Single substitutions in a nanobody against ribosomal protein L25

The target is the 50S ribosomal protein L25 from Micrococcaceae, possibly one domain of it: MSEIKITAEPRTDFGKGYARRIRAVGDIPAVIYGNGKEPKHVTLPGHETTLAVRNKDVVLVIEVDGEQFKTRVQDIQRHPIRPELQHIDLLFVD
The binder is a nanobody of 112 residues, numbered sequentially along the chain, and its starting sequence is: EVQLVESGGGLVQAGGSLRLSCVASGIDLGDESLAWYRQPPGNERDWVATIRSGSTIYADSVKGRFTVSRDNAKNTLYLQMNSLEPEDTATYYCWDIDSDIWGQGTLVTVSS

This is the structural model for those sequences.
């Protein structure tokens, strides 16, 4: 089992305009949900995250606001033409 | 102001079906990323299904029994629930993921 720690920022602004601004600086909007927990919206560092998710079985340890959450990739939305990731859904794991 | 309003909940016998609706106002649902959550009595909310840009993803507990769809002309998200079990008893919430807006919920009770 491969675990990779990713330091994330909490999202404080929502809507499509804010997601586009996140991507414009090279980062990836993401959400962590499931496993009986409340959803958590974060911004992931674009390059580091893109490399980490090449292994579909990776466990991402997301550090945000001084807390760490183990997650697995539930879904990745990719642009149909451009190489950047549009959005990542992560599932909370124990 | 963006609002989501769920409806269609009620009492149904085990094995039965219900269709829930989530009507949006103040936003077009057309290409929004949307989800259904449910909160069983006395428990925390849990994820049911997500619909994004032409793809749908379901929790394992509902896969094969529940179907998410949307009707852009009515600005409405649907959850078709088939083969209902008592464990599906919960308040069901519609969630607009990117704007983090939630509905007030609709109660589904499945009796055995």
């Amino acid at each position: 089992m491969s675990e990779i720690k990713i330091t994330a920022e909490p999202r404080t602004d929502f809507g499509k305009g804010y997601a586009r601004r996140i991507r414009a600086v090279g980062d990836i909007p993401a959400v962590i949900y499931g496993n009986g927990k409340e959803p958590k919206h974060v911004t992931l560092p674009g390059h580091e995250t893109t490399l980490a998710v090449r292994n579909k079985d990776v466990v991402l340890v997301i550090e945000v606001d001084g807390e760490q959450f183990k997650t697995r990739v539930q879904d990745i939305q990719r642009h149909p033409i451009r190489p950047e990731l549009q959005h990542i859904d992560l599932l909370f794991v124990d | 102001e963006v609002q989501l309003v769920e409806s269609g909940g009620g009492l149904v016998q085990a094995g039965g079906s219900l269709r829930l609706s989530c009507v949006a106002s103040g936003i077009d649902l057309g290409d929004e990323s949307l989800a259904w959550y449910r909160q069983p009595p006395g428990n925390e909310r849990d994820w049911v299904a997500t619909i994004r840009s032409g793809s749908t993803i379901y929790a394992d507990s509902v896969k094969g029994r529940f179907t998410v769809s949307r009707d852009n002309a009515k600005n409405t998200l649907y959850l078709q629930m088939n083969s209902l079990e008592p464990e599906d008893t919960a308040t069901y919430y519609c969630w607009d993921i990117d704007s983090d807006i939630w509905g007030q919920g609709t109660l589904v009770t499945v009796s055995s």
Every structure and every binding outcome described here was computed, and nothing was measured in a laboratory.

The first candidate carried T50→Y in CDR2, with the starting design as the template, and it was expected to be a much weaker binder. In the template, the binder's T50 made a hydrogen bond to the target's Y33, a residue on one of its strands. With tyrosine there, the modelling gave no dependable placement of the nanobody on the target, so there are no new contacts to compare. A plausible reason is size: tyrosine is far bulkier than threonine, and the space beside Y33 may not have had room for it. The template stayed as it was.

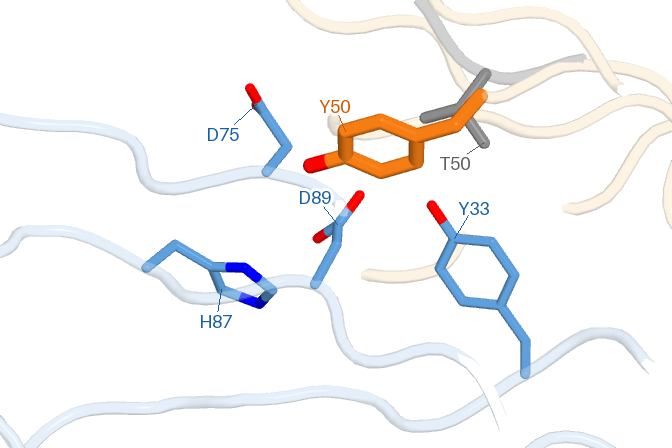
T50→Y laid onto the earlier design's pose, with the old side chain in gray, the new one in orange and target residues Y33, D75, H87 and D89 in blue. These views use one predicted model apiece and draw its polar contacts as dashes; the description keeps to bonds found in a majority of the models.

The next candidate carried I57→H, also in CDR2, and was expected to be a much stronger binder than the template. The binder's I57 had rested against Q74 and D75 of the target, a polar residue and an acidic one. H57 lay against the same two residues, so the location of the contact did not change, only its chemistry. Histidine is polar and can carry a positive charge, which probably suits a neighbor like D75 better than a purely greasy isoleucine does. Elsewhere, the binder's Y37 gained a hydrogen bond to the backbone of the target's K37. This candidate became the new template, so H57 was carried forward.

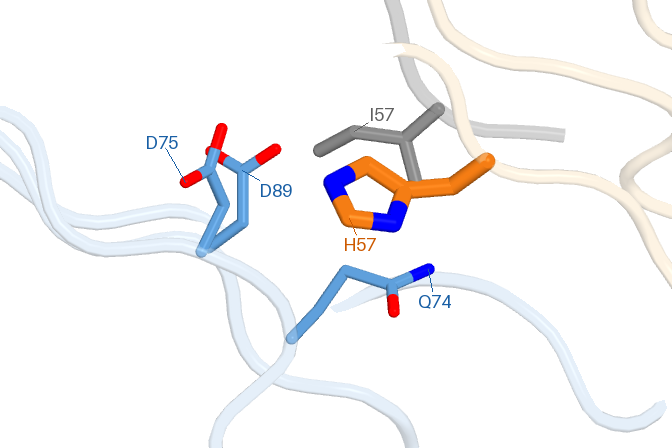
I57→H, shown with target residues Q74, D75 and D89.

S99→N, in CDR3, came next, and it was expected to bind about as well as the template. S99 sat at the margin of the interface, only grazing F14 and G15 in a target loop, and N99 did no more than that. Both side chains are small and polar, so a muted effect is unsurprising. The model also lost the salt bridge between the binder's E32 and the target's K16, yet the predicted binding hardly moved. With no gain to show, the substitution was dropped and the template kept S99.

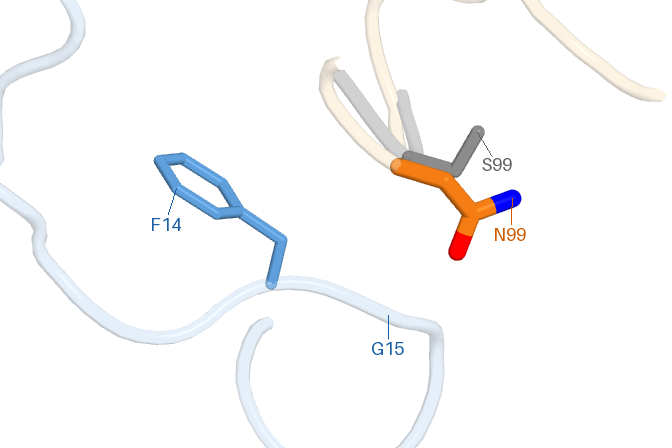
S99→N, shown with target residues F14 and G15.

One position further along CDR3, the following candidate had D100→Y, and it was expected to be a much weaker binder than the template. D100 packed against the target's F14 and H41 and made a hydrogen bond to H41. Once tyrosine replaced it, the model could no longer place the binder reliably. The likeliest explanation is again bulk, since an aromatic ring needs much more space than an aspartate side chain. The template kept D100.

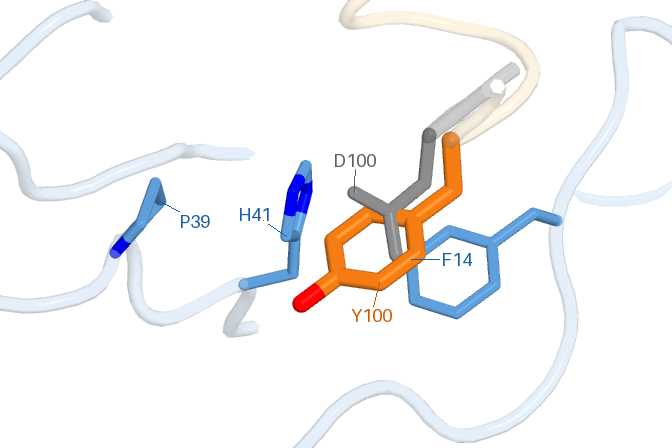
D100→Y, shown with target residues F14, P39 and H41.

R52→L was then tried in CDR2, and the candidate was expected to be a far weaker binder. R52 was among the busiest residues in the template: it packed on Q77, H87 and D89 of the target, made a hydrogen bond to H87 and formed a salt bridge with D89. Leucine can do some packing, but it has neither the charge for the salt bridge nor a polar group for the hydrogen bond. Losing both probably explains why no believable pose came out of the model. The template held on to R52.

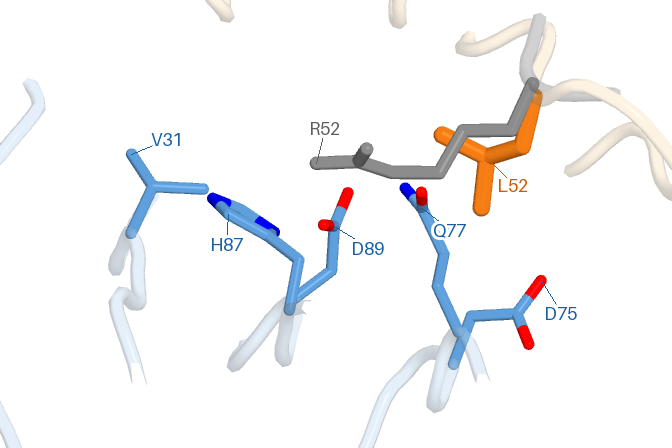
R52→L, shown with target residues V31, D75, Q77, H87 and D89.

The next candidate changed CDR1 with E32→W, and its expected binding was about level with the template's. E32 had formed a salt bridge with K16, on a helix of the target. W32 made no lasting contact with the target at all, and two other contacts disappeared: the hydrogen bond from Y37 to the backbone of the target's K37, and the packing of R52 on D89. Contacts were lost with little predicted cost, which the contacts themselves do not explain. One cautious reading is that the E32 salt bridge contributed little. The substitution was not kept.

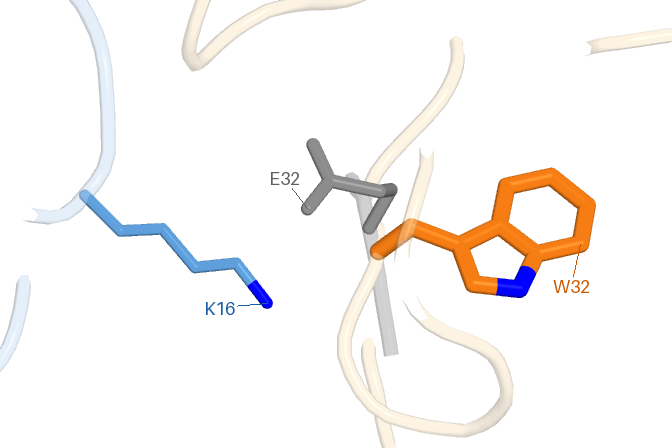
E32→W, shown with target residue K16.

The same position was then given a milder change, E32→D, and this candidate too was expected to bind about as well as the template. Aspartate keeps the negative charge but has a shorter side chain, which may be why D32 only brushed against K16 instead of forming the salt bridge. Elsewhere, the binder's R52 picked up a salt bridge with the target's D75. Neither change shifted the prediction noticeably, and the template went on with E32.

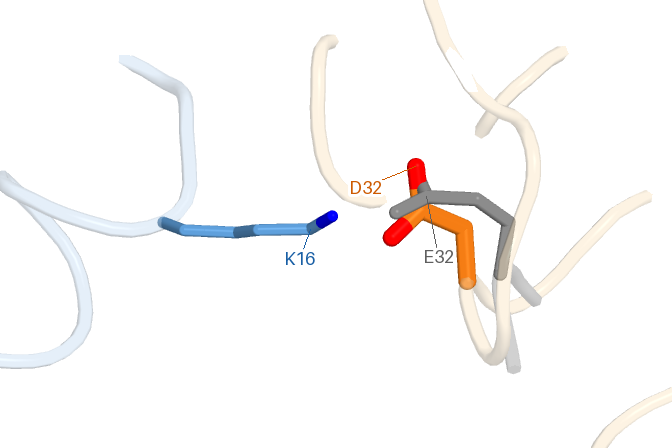
E32→D, shown with target residue K16.

I97→Y put a larger side chain into CDR3, and the candidate was expected to be a much weaker binder than the template. I97 had packed on V31, a hydrophobic residue on a target strand. With tyrosine in its place, no trustworthy pose emerged. Isoleucine and valine are a natural greasy pair, and the bigger, partly polar tyrosine probably did not fit the same spot. The template kept I97.

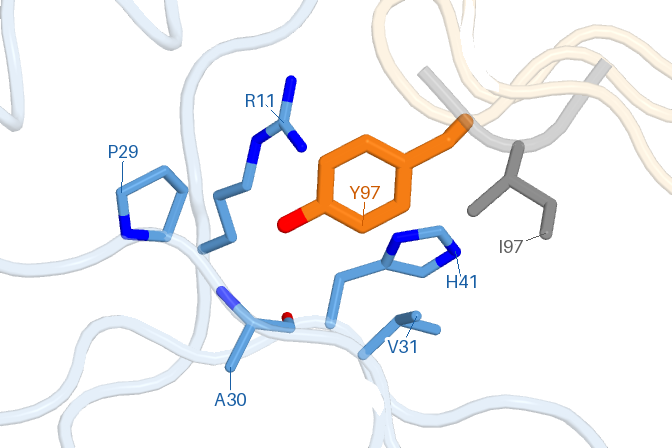
I97→Y, shown with target residues R11, P29, A30, V31 and H41.

The next candidate returned to position 100 with D100→L, and it was expected to be a far weaker binder. The template's D100 packed on F14 and H41 and formed a hydrogen bond to H41. Leucine is not as large as tyrosine, yet the binder again could not be placed with any assurance. Leucine cannot form a side-chain hydrogen bond, so lost polarity is a reasonable suspect here. The substitution was discarded.

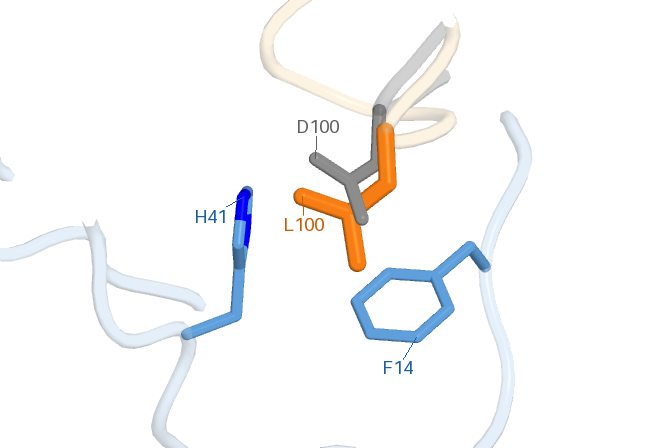
D100→L, shown with target residues F14 and H41.

W95→Y, in CDR3, gave a candidate expected to be about as strong a binder as the template. W95 packed on V31, Y33 and P39 of the target. Y95 kept only the packing on P39 but gained a hydrogen bond to H41. Three hydrogen bonds elsewhere were lost: Y37 to the backbone of K37, T50 to Y33, and D100 to H41. The prediction stayed level all the same, perhaps because tyrosine is still aromatic and can still lie against the proline. The template kept W95.

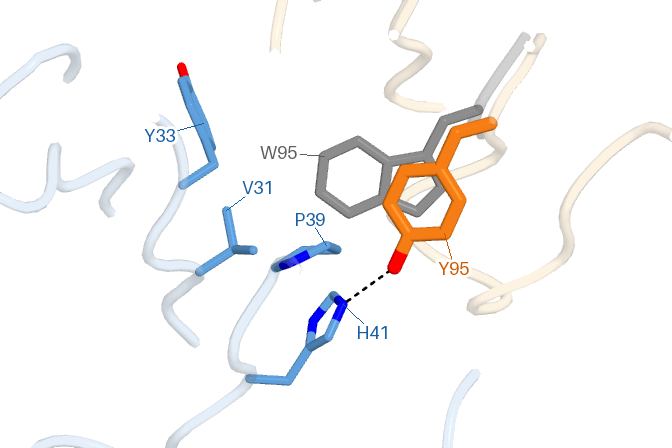
W95→Y, shown with target residues V31, Y33, P39 and H41.

Position 50 came up again with T50→W, and this candidate was expected to be a much weaker binder than the template. T50 still made its hydrogen bond to the target's Y33 in the template. Tryptophan, the largest of the natural side chains, left the model without a convincing pose. As with tyrosine at this position, the probable problem is too much bulk where a small residue had fitted. T50 stayed in the template.

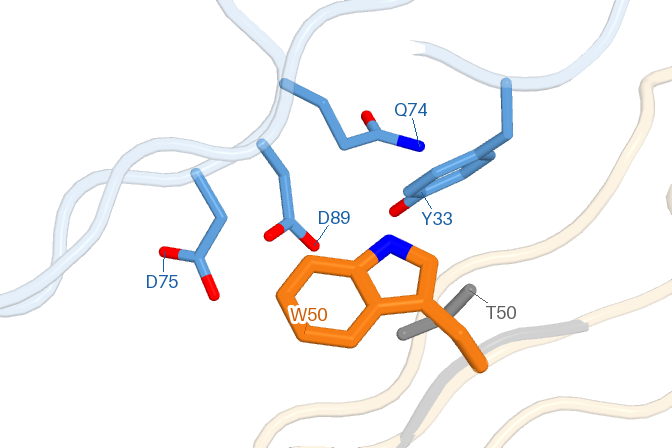
T50→W laid onto the earlier design's pose, with target residues Y33, Q74, D75 and D89.

R52→I was the next substitution in CDR2, and the candidate was expected to be a far weaker binder. It removed the same set of interactions that leucine had: packing on Q77, H87 and D89, the hydrogen bond to H87 and the salt bridge with D89. Once more, the binder had no reliable placement. Isoleucine is also uncharged and nonpolar, so the simplest inference is that this spot, next to an acidic residue and a histidine, calls for a charged, polar side chain. R52 was retained.

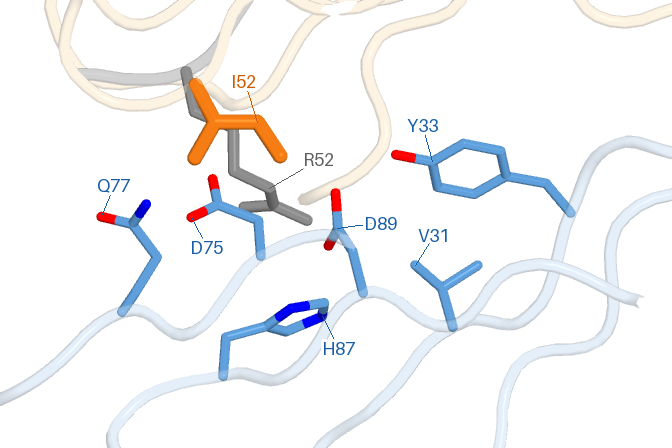
R52→I laid onto the earlier design's pose, with target residues V31, Y33, D75, Q77, H87 and D89.

T50→Y was then tried a second time, now on the template with H57, and the candidate was again expected to be a much weaker binder. This time there was a pose to examine, but the nanobody sat on the target differently. Y50 packed on V31, Y33, P39 and H41, where T50 had made just the hydrogen bond to Y33. More contact at this one residue did not mean better predicted binding. It may be that the large ring could be accommodated only by shifting the whole binder. The template was unchanged.

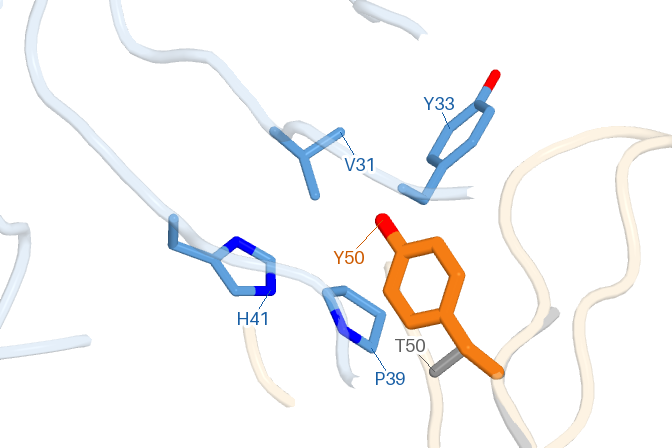
T50→Y, with the old binder laid onto the new pose and target residues V31, Y33, P39 and H41 drawn.

H57→K tested another residue at the CDR2 position altered earlier, and the candidate was expected to bind about as well as the template. K57 packed on Q74 and D75 of the target, just as H57 did. Lysine is polar and positively charged, so it probably meets the needs of the acidic D75 in a similar way. The only other difference was that D100 no longer packed on H41. With no predicted advantage, lysine was left out and H57 stayed.

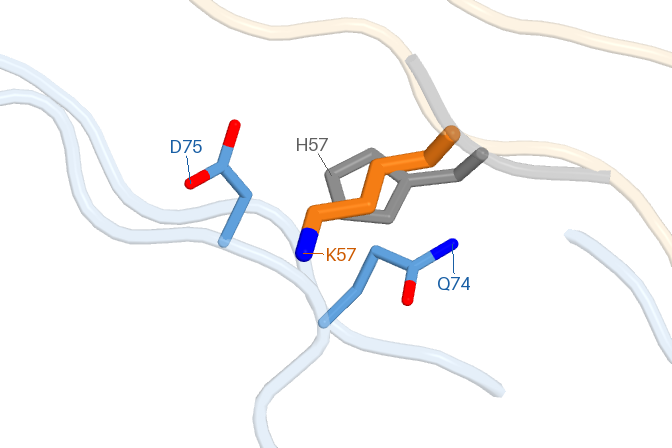
H57→K, shown with target residues Q74 and D75.

D100→N, in CDR3, produced a candidate expected to be a stronger binder than the template, a plain gain though not a large one. N100 packed on F14 and H41 and made a hydrogen bond to H41, exactly the contacts listed for D100. The contacts therefore do not account for the improvement. What did change was charge: asparagine is close to aspartate in size and still polar, but neutral, and dropping a negative charge beside the aromatic F14 may have helped. This candidate became the new template, now with H57 and N100.

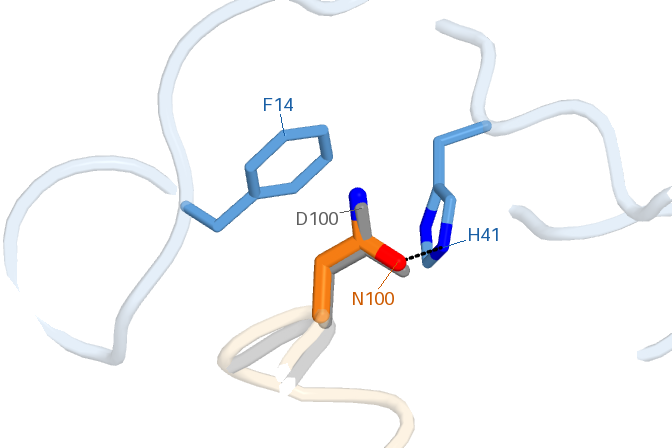
D100→N, shown with target residues F14 and H41.

S99→N was repeated on this new template, and the candidate was expected to be roughly equal to it as a binder. Neither S99 nor N99 did more than skim F14 and G15 of the target, and this time no contacts changed elsewhere. The likely reason is the same as before: one small polar residue replaced another at the edge of the interface. The template kept S99.

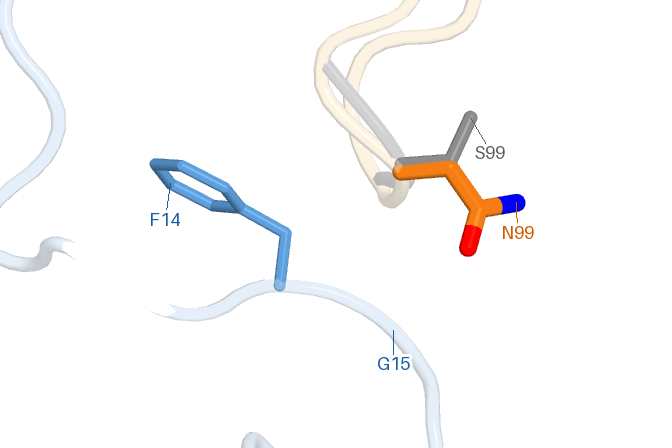
S99→N on the later template, shown with target residues F14 and G15.

S33→G, in CDR1, gave a candidate expected to be a much stronger binder than the template. Position 33 had no steady contact with the target before the substitution and none after it. The one recorded gain was in CDR2, where the backbone of the binder's S53 made a hydrogen bond to the target's Q77. Glycine has no side chain and gives the backbone more freedom, so an indirect effect on the binder's own shape is possible, but the contacts do not establish it. The candidate became the new template, with G33, H57 and N100.

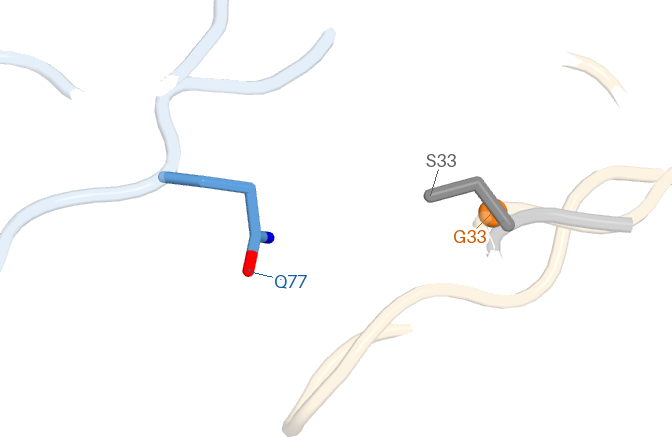
S33→G, shown with target residue Q77.

E32→D was tried again on this template, and the candidate was expected to bind about equally well. D32 did form a salt bridge with K16 here, as E32 had, but the neighboring D31 lost its own salt bridge with the same lysine. Both side chains are acidic, so one may simply have stood in for the other. The substitution was not adopted.

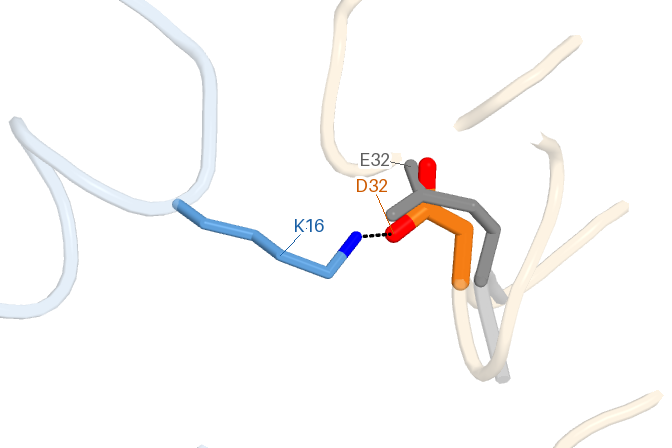
E32→D on the later template, shown with target residue K16.

The best design overall was therefore the one with I57→H, D100→N and S33→G, expected to be a much stronger binder than the starting nanobody: EVQLVESGGGLVQAGGSLRLSCVASGIDLGDEGLAWYRQPPGNERDWVATIRSGSTHYADSVKGRFTVSRDNAKNTLYLQMNSLEPEDTATYYCWDIDSNIWGQGTLVTVSS

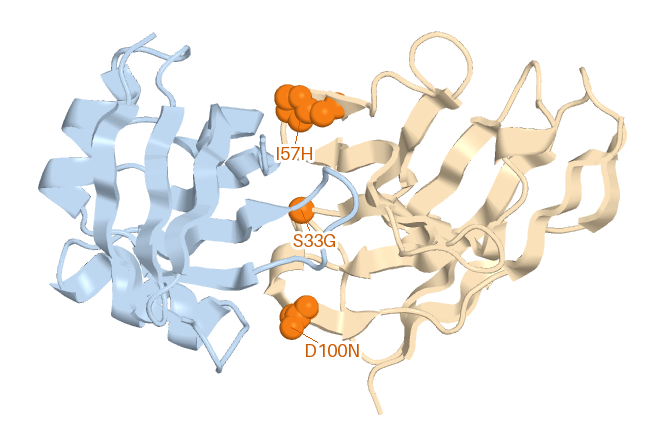
The whole final complex, with the target in pale blue, the binder in pale orange and the side chains that differ from the start as orange spheres.

Taken together, the predictions favor a binder that treats this surface of L25 as a mix of acidic, aromatic and greasy patches. Position 52 appears to matter most for charge: arginine reaches H87 and D89, and both nonpolar replacements were expected to be much weaker. Position 57, next to Q74 and D75, favors a polar side chain that can be positively charged, with histidine and lysine about equal and isoleucine well behind.

Position 50, beside Y33, favors the small, polar threonine, and large aromatic residues are best avoided there. Position 100, against F14 and H41, favors a compact polar residue, with neutral asparagine ahead of aspartate, and both leucine and tyrosine were poor choices. Position 97 favors isoleucine against V31, though tyrosine was the only alternative tried. Position 95 seems to accept either tryptophan or tyrosine near P39.

Other positions look more forgiving. At 32, glutamate, aspartate and tryptophan came out about level, so the salt bridge with K16 does not look essential, and at 99 serine and asparagine were interchangeable. Glycine at 33 was strongly favored over serine, but for reasons the contacts leave open. Y37, R45, D46, W47 and D98 also touch the target in the final model, but none of them was varied, so their importance remains untested.